Interviewer: The target is LptC, the periplasmic protein of a Gemmatimonadales bacterium's LPS export ABC transporter: MIRSDWNVRRWVLLATLCALPLAVGCEEEAPLATVPPEYLEFEADGIAFGMVHRFTQDGVIQAKVIADTTIQWNDSTSVALRVLEMDVYNEDGSERAHVVADRGWLDTRTNRMAAYGNVVLTVPGQGRRLESQELHYDPRAEEMWSDSSFVMYQQGEPPFRGAAFTTDLEFRDFRARGTGR

The starting design is a 69-residue minibinder: QESESEYPEFLFVQIKKGDDYTIIVYVFYKGKLKPIFKATAKTIEEIVKKLKKQIEIFMNLYEFEEEEE

Here is the predicted structure of the unmutated complex.
Amino acid sequence: MIRSDWNVRRWVLLATLCALPLAVGCEEEAPLATVPPEYLEFEADGIAFGMVHRFTQDGVIQAKVIADTTIQWNDSTSVALRVLEMDVYNEDGSERAHVVADRGWLDTRTNRMAAYGNVVLTVPGQGRRLESQELHYDPRAEEMWSDSSFVMYQQGEPPFRGAAFTTDLEFRDFRARGTGR
Amino acid sequence: QESESEYPEFLFVQIKKGDDYTIIVYVFYKGKLKPIFKATAKTIEEIVKKLKKQIEIFMNLYEFEEEEE
């Protein structure tokens, strides 16, 4: 009893002495209280919130992407996007098309983008809506495509299903592989 | 009070484990957490090099939303 109590006090003393260096190294406690817990420990090298990125061609805005979260790794030329939406513009600056997706990748070297998960492309001026799990965008080629199956809803027509598609950014040269229905 | 500064605010956290240093930079703009940068290396010089690269990538991709009058 008495000897156990003495050992406990010695252990407390040792723990206190060890905590002093940790307290110096942990002076970030107050700042850590202002950080959401999910960002105290994370695997990426960088995270950004509310990213807005504009794709321009010859000084004219072609498209704009917004992502709730952007994730960076030092060993990658691409950044991951989470909860993204993209606007494609007419020459007069009005919106031509709109894209939403759960996640994506943006290659910082080429500005090529890929979107994944519940992808919805809408072209209101054509009464067109396209659903897929995958969409790619190349700003220099001015093209969008998917290597995954899709469903297209065109105003006044039954749904069209395909295995893949490619389109220009005016959505006038739309090519599909695999016939609907 | 005049809380929403027009300039970014920085929080630096340094963690040393064994031979490795980890520095995490939390950047707040108008009271909101915007970018977070993290680098781990054996020397502070290498950490600065990694952080500089991350900041350059962020500055090339990220635009602050500003409303001009």

Where do they meet?

Designer: The binder's third strand pairs with target D45, I47 and F49, while its helix and following loop reach Q72, N74 and the stretch from F49 to R54. All structures and outcomes here are computed, not measured.

Interviewer: Is F37I/Y62F/E63V predicted to weaken or strengthen the grip?

Designer: Weaken it greatly, leaving no reliable pose. In the starting binder's loop, Y62 hydrogen-bonds to the backbone of target F49, and E63 forms a salt bridge with target R54. Losing those polar groups may hurt, but no mutation is isolated.

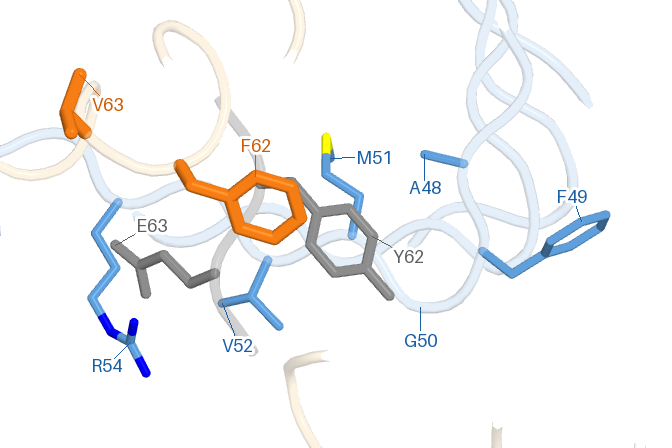
Y62F/E63V near target F49, V52 and R54, with old side chains gray, new ones orange and target residues blue. Only one of the repeated predictions is pictured each time, with dashes for its possible hydrogen bonds; the discussion ignores those that don't recur across predictions.

Interviewer: Should L11F/K38V bind more tightly or more loosely?

Designer: Far more loosely, the prediction says, with no dependable placement. Binder L11 originally touches target P31, while K38 lies against target F42 and hydrogen-bonds to its backbone. Valine probably lacks the necessary reach and polarity.

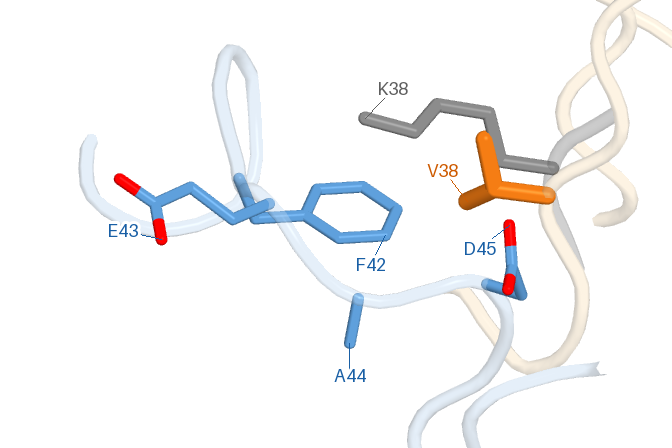
K38V overlaid on the earlier pose, beside target F42 and D45.

Interviewer: Is K34V/P35L/L61N a stronger predicted binder?

Designer: Yes, and it becomes the current lead. On strand three, V34 keeps the backbone bond to target F49, and L35 settles against target A48. Helix residue 61 gives up target H53, V79 and T108 as the pose shifts. Replacing proline plausibly regularizes the pairing strand.

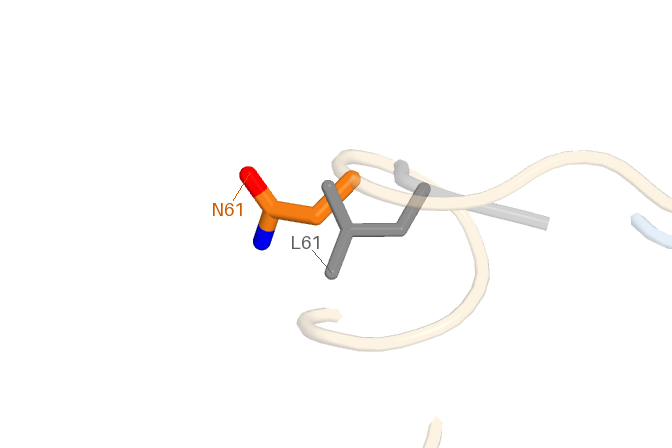
L61N, with the old binder overlaid on the new pose.

Interviewer: Where do predictions put V34D/K52L/Q54S: stronger, weaker or unchanged?

Designer: Much weaker, with no trustworthy pose. In the lead, V34 pairs with target F49, helix residue K52 grazes T16, and Q54 hydrogen-bonds to D45. Aspartate, a poor strand former, may disturb the pairing.

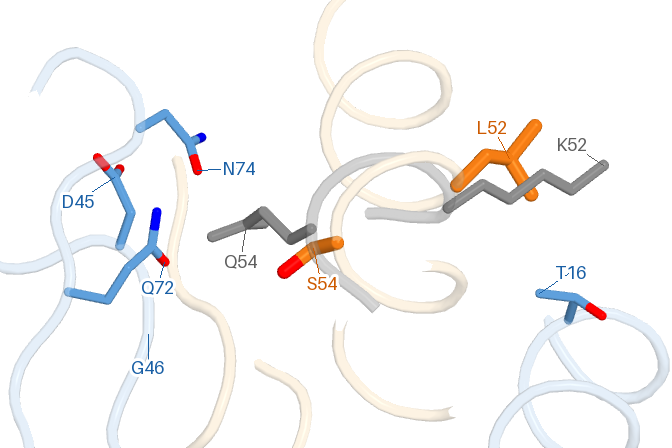
Q54S/K52L on the earlier pose, near target T16, D45 and N74.

Interviewer: Which way does modelled binding move with I24K/N60E/E65D?

Designer: Sharply downward, and the placement is uncertain. The lead's I24, on strand two, meets target F42, while N60 brushes target R9 and E65 touches V52. Putting a charge against F42 is a plausible cost.

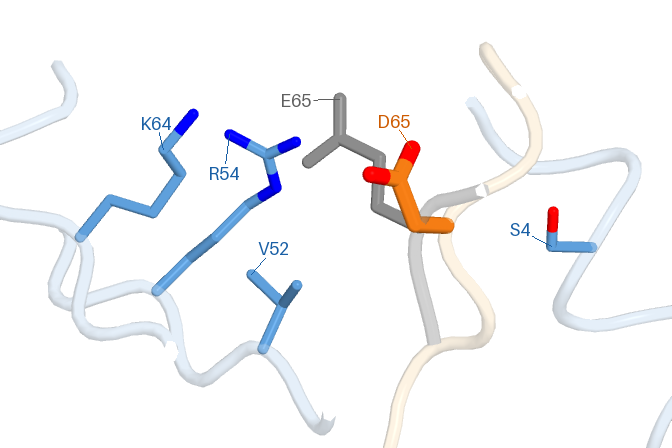
E65D on the earlier pose, near target V52 and R54.

Interviewer: Is L33A/K38L/E65S expected to enhance or reduce affinity?

Designer: To reduce it greatly, with no credible pose. These binder positions previously rest against target F49, F42 and V52, respectively. Alanine offers less nonpolar surface and leucine's side chain cannot hydrogen-bond, so strand three may lose two supports.

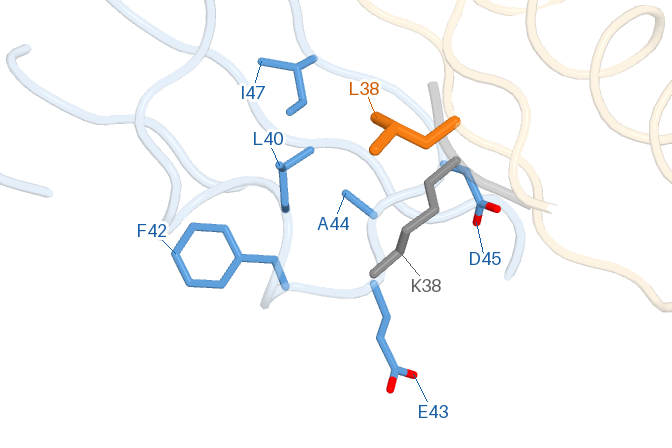
K38L near target F42, D45 and I47.

Interviewer: Does L33Y/K52P/F64I weaken or strengthen the predicted grip?

Designer: It weakens it severely, and no convincing complex emerges. The lead's L33 and loop residue F64 contact target F49 and M51. Either replacement might fit poorly, and proline at 52 could break the binder's helix.

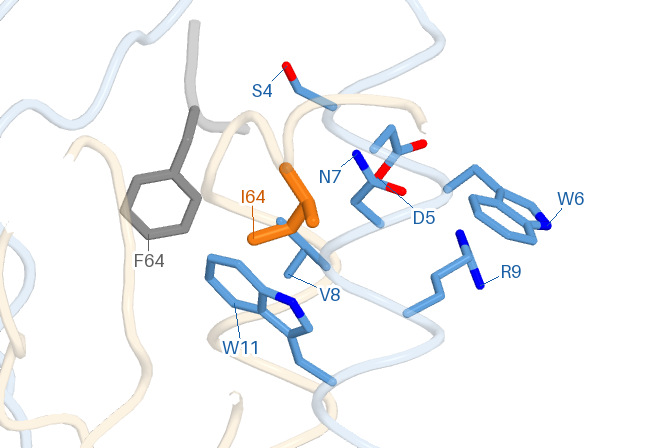
F64I on the earlier pose, near target W6, R9 and W11.

Interviewer: Is Q54N/F64Y/E67A modelled as tighter or looser than the current lead?

Designer: Neither; it binds about as well in the prediction. Binder N54 keeps the hydrogen bond to target D45 and adds N74. Y64 trades target M51 for R9, F49 and G50, and position 67 stays unengaged. The pose shifts without clear benefit.

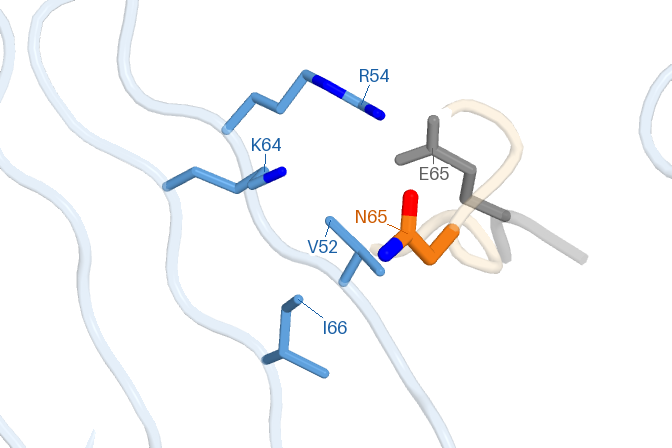
E65N near target V52 and R54.

Interviewer: And is V34M/I44M/E65N, which comes just before that mutant, a stronger predicted binder?

Designer: No, about the same as the lead. Binder M34 retains the backbone bond to target F49, N65 still meets target V52, and helix residue 44 loses only a faint touch on P21. The preserved contacts may explain the tolerance. Neither this mutant nor Q54N/F64Y/E67A is carried forward.

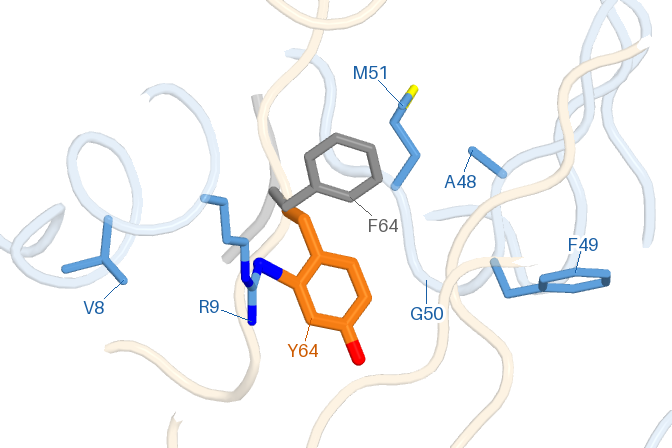
F64Y near target R9, F49 and G50.

Interviewer: How would predictions sort Q54T/F64L: stronger, weaker or unchanged?

Designer: Far stronger, making it the current lead. Binder T54 hydrogen-bonds to target N74 instead of D45, and L64 leaves target M51 for W6 and R10. In the shifted pose, binder N61 gains a backbone bond to target H53. The smaller side chains may seat the helix and loop better, but neither earns sole credit.

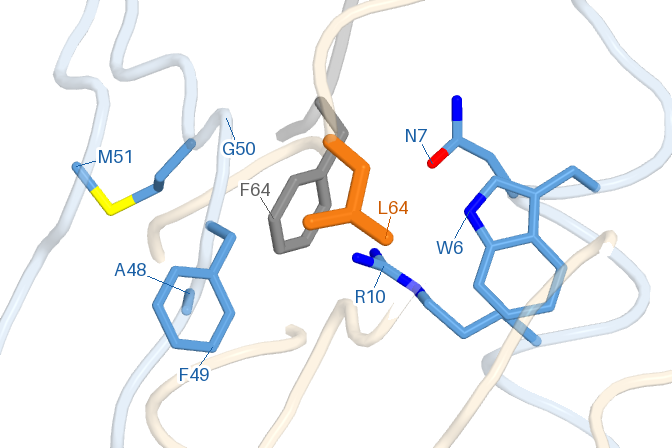
F64L near target W6, R10 and M51.

Interviewer: In which direction does Y26L/F28Q/E66N take computed binding?

Designer: Downward. On strand two, Y26 lies against target V35 and Y39 and hydrogen-bonds to the Y39 backbone; leucine only skims V35. Binder positions 28 and 66 lose marginal contacts, and I24 and I36 slip off target F42. Losing tyrosine seems the likeliest cause.

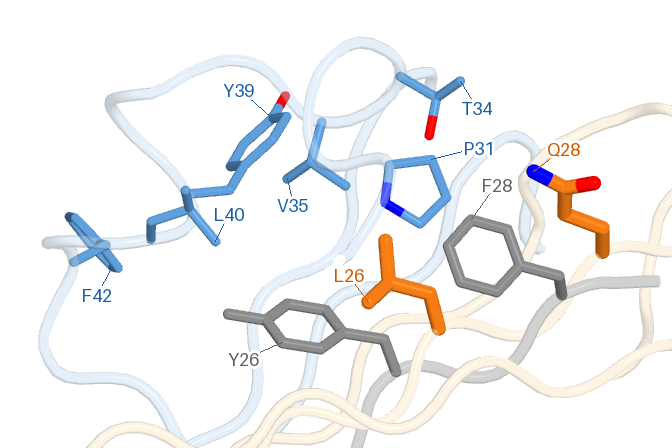
Y26L/F28Q near target T34, V35 and Y39.

Interviewer: Is Y26F/E63D/E65Q expected to raise or lower affinity?

Designer: To lower it. Binder D63 and Q65 preserve the loop's backbone bonds, and D63 forms salt bridges with target R9 and R54. F26 keeps its ring contacts but loses the hydrogen bond to target Y39, while binder I24 leaves F42. This suggests the hydroxyl matters.

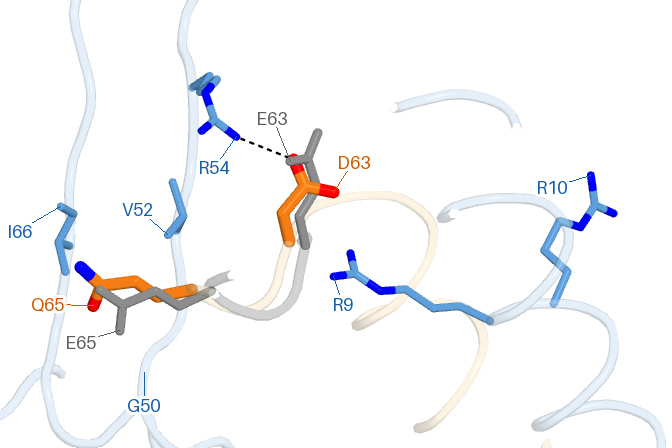
E63D/E65Q near target R9, G50, V52 and R54.

Interviewer: Does S5L/F37L/Y62F loosen or strengthen the modelled grip?

Designer: It strengthens it, giving a new lead. Binder F62 keeps target M51 and H53, leaves T108, and adds V52, T70, V79 and L106, a largely nonpolar patch that may prefer a ring without a hydroxyl. L5 makes no lasting contact and L37 only grazes the target, though either could contribute indirectly.

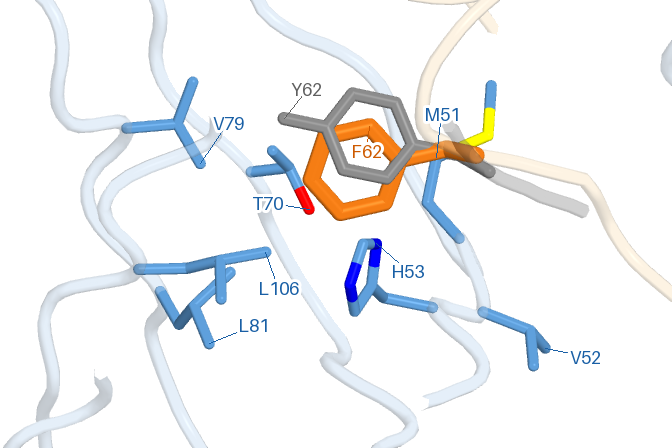
Y62F among target M51, H53, V79 and L106.

Interviewer: Should L11I/V48E/L64F bind more tightly or loosely than the current lead?

Designer: Neither, by prediction, so the lead stays. Binder I11 retains target L32, helix residue E48 reaches V24, and F64 spreads across target R9, V12, L13 and M51. Contacts lost by binder F58 and F62 may offset those gains.

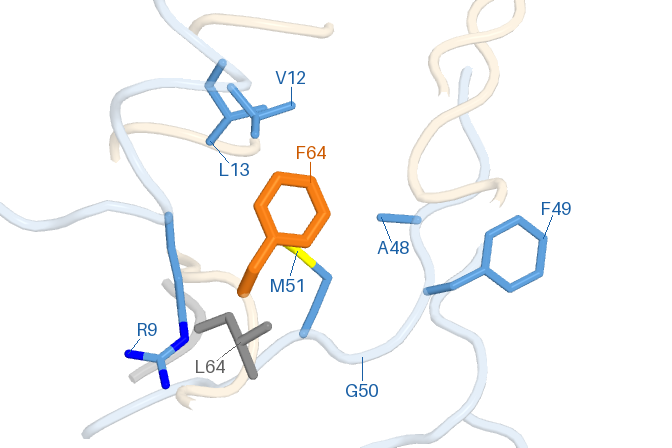
L64F near target R9, V12, L13 and M51.

Interviewer: Is F28Y/A39R predicted to be a stronger binder?

Designer: No, weaker. On strand three, R39 gains salt bridges with target D45 and D75, but Y28 is unengaged and the pose shifts. Binder I24 loses target F42, and Y26 loses Y39, which apparently outweighs the new charge pairs.

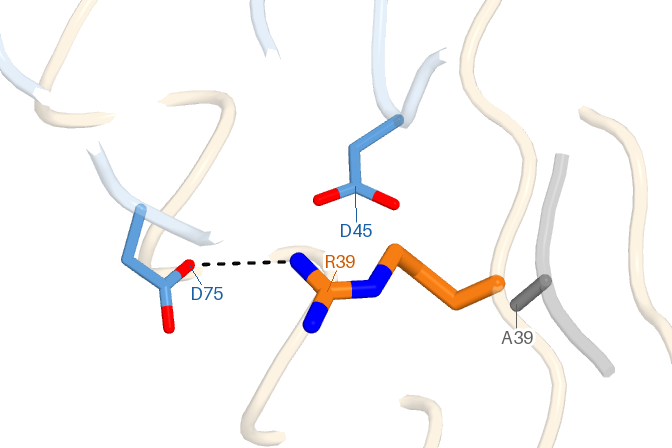
A39R beside target D45 and D75.

Interviewer: Is P8L/F10P/I57F stronger, weaker or unchanged in the predictions?

Designer: Essentially unchanged, and it is not kept. Helix residue F57 adds target V79 and T108 to Q72, and loop residue 8 moves from target A15 to V12. On strand one, P10 gives up target A15, T16 and A19, perhaps cancelling the gain.

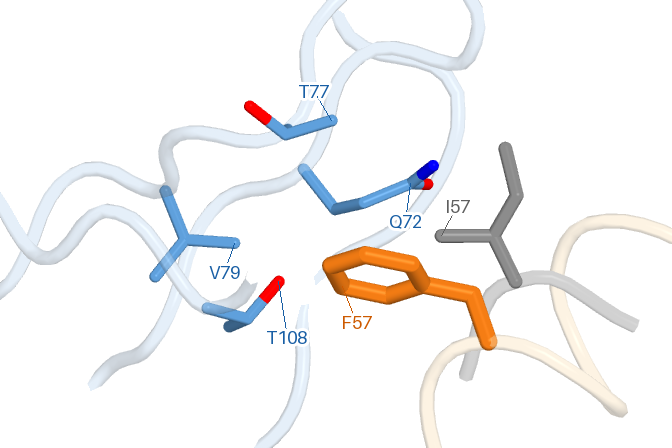
I57F near target Q72, V79 and T108.

Interviewer: Which design comes out best overall?

Designer: The one carrying S5L/K34V/P35L/F37L/Q54T/L61N/Y62F/F64L, predicted to bind far better than the start: QESELEYPEFLFVQIKKGDDYTIIVYVFYKGKLVLILKATAKTIEEIVKKLKKTIEIFMNNFELEEEEE

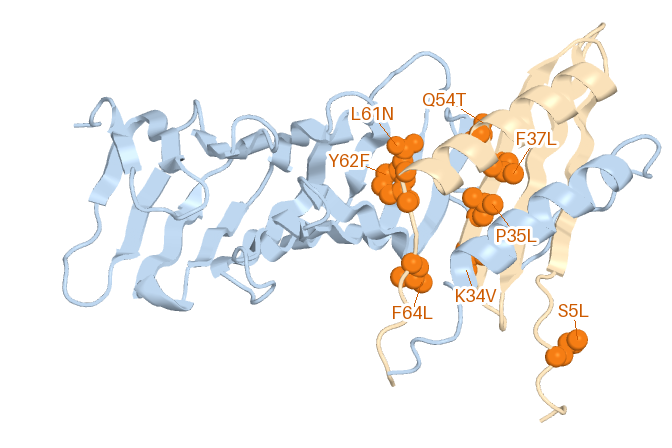
The final complex, with the target pale blue, the binder pale orange and mutated side chains as orange spheres.

Interviewer: What does this target want from a binder?

Designer: The predictions favor a strand paired with target D45, I47 and F49, carrying nonpolar L33, L35 and I36 and a long, polar K38. Beside it, they favor hydrophobic I24 against target F42 and tyrosine at 26 bonding to target Y39.

Along the binder's helix and loop, they favor small, polar T54 at target N74, aromatic F58 and F62 on the target's sheet, an acid at 63 facing target R54, and leucine at 64. Nonpolar binder residues such as F12, I55 and M59 cover the target's helix.

Because mutations come in groups, individual preferences remain inferences. With that caveat, the predictions argue against proline at 35 or 52, aspartate at 34, lysine at 24, aliphatic replacements for K38, and new contacts that come at the expense of target Y39 and F42.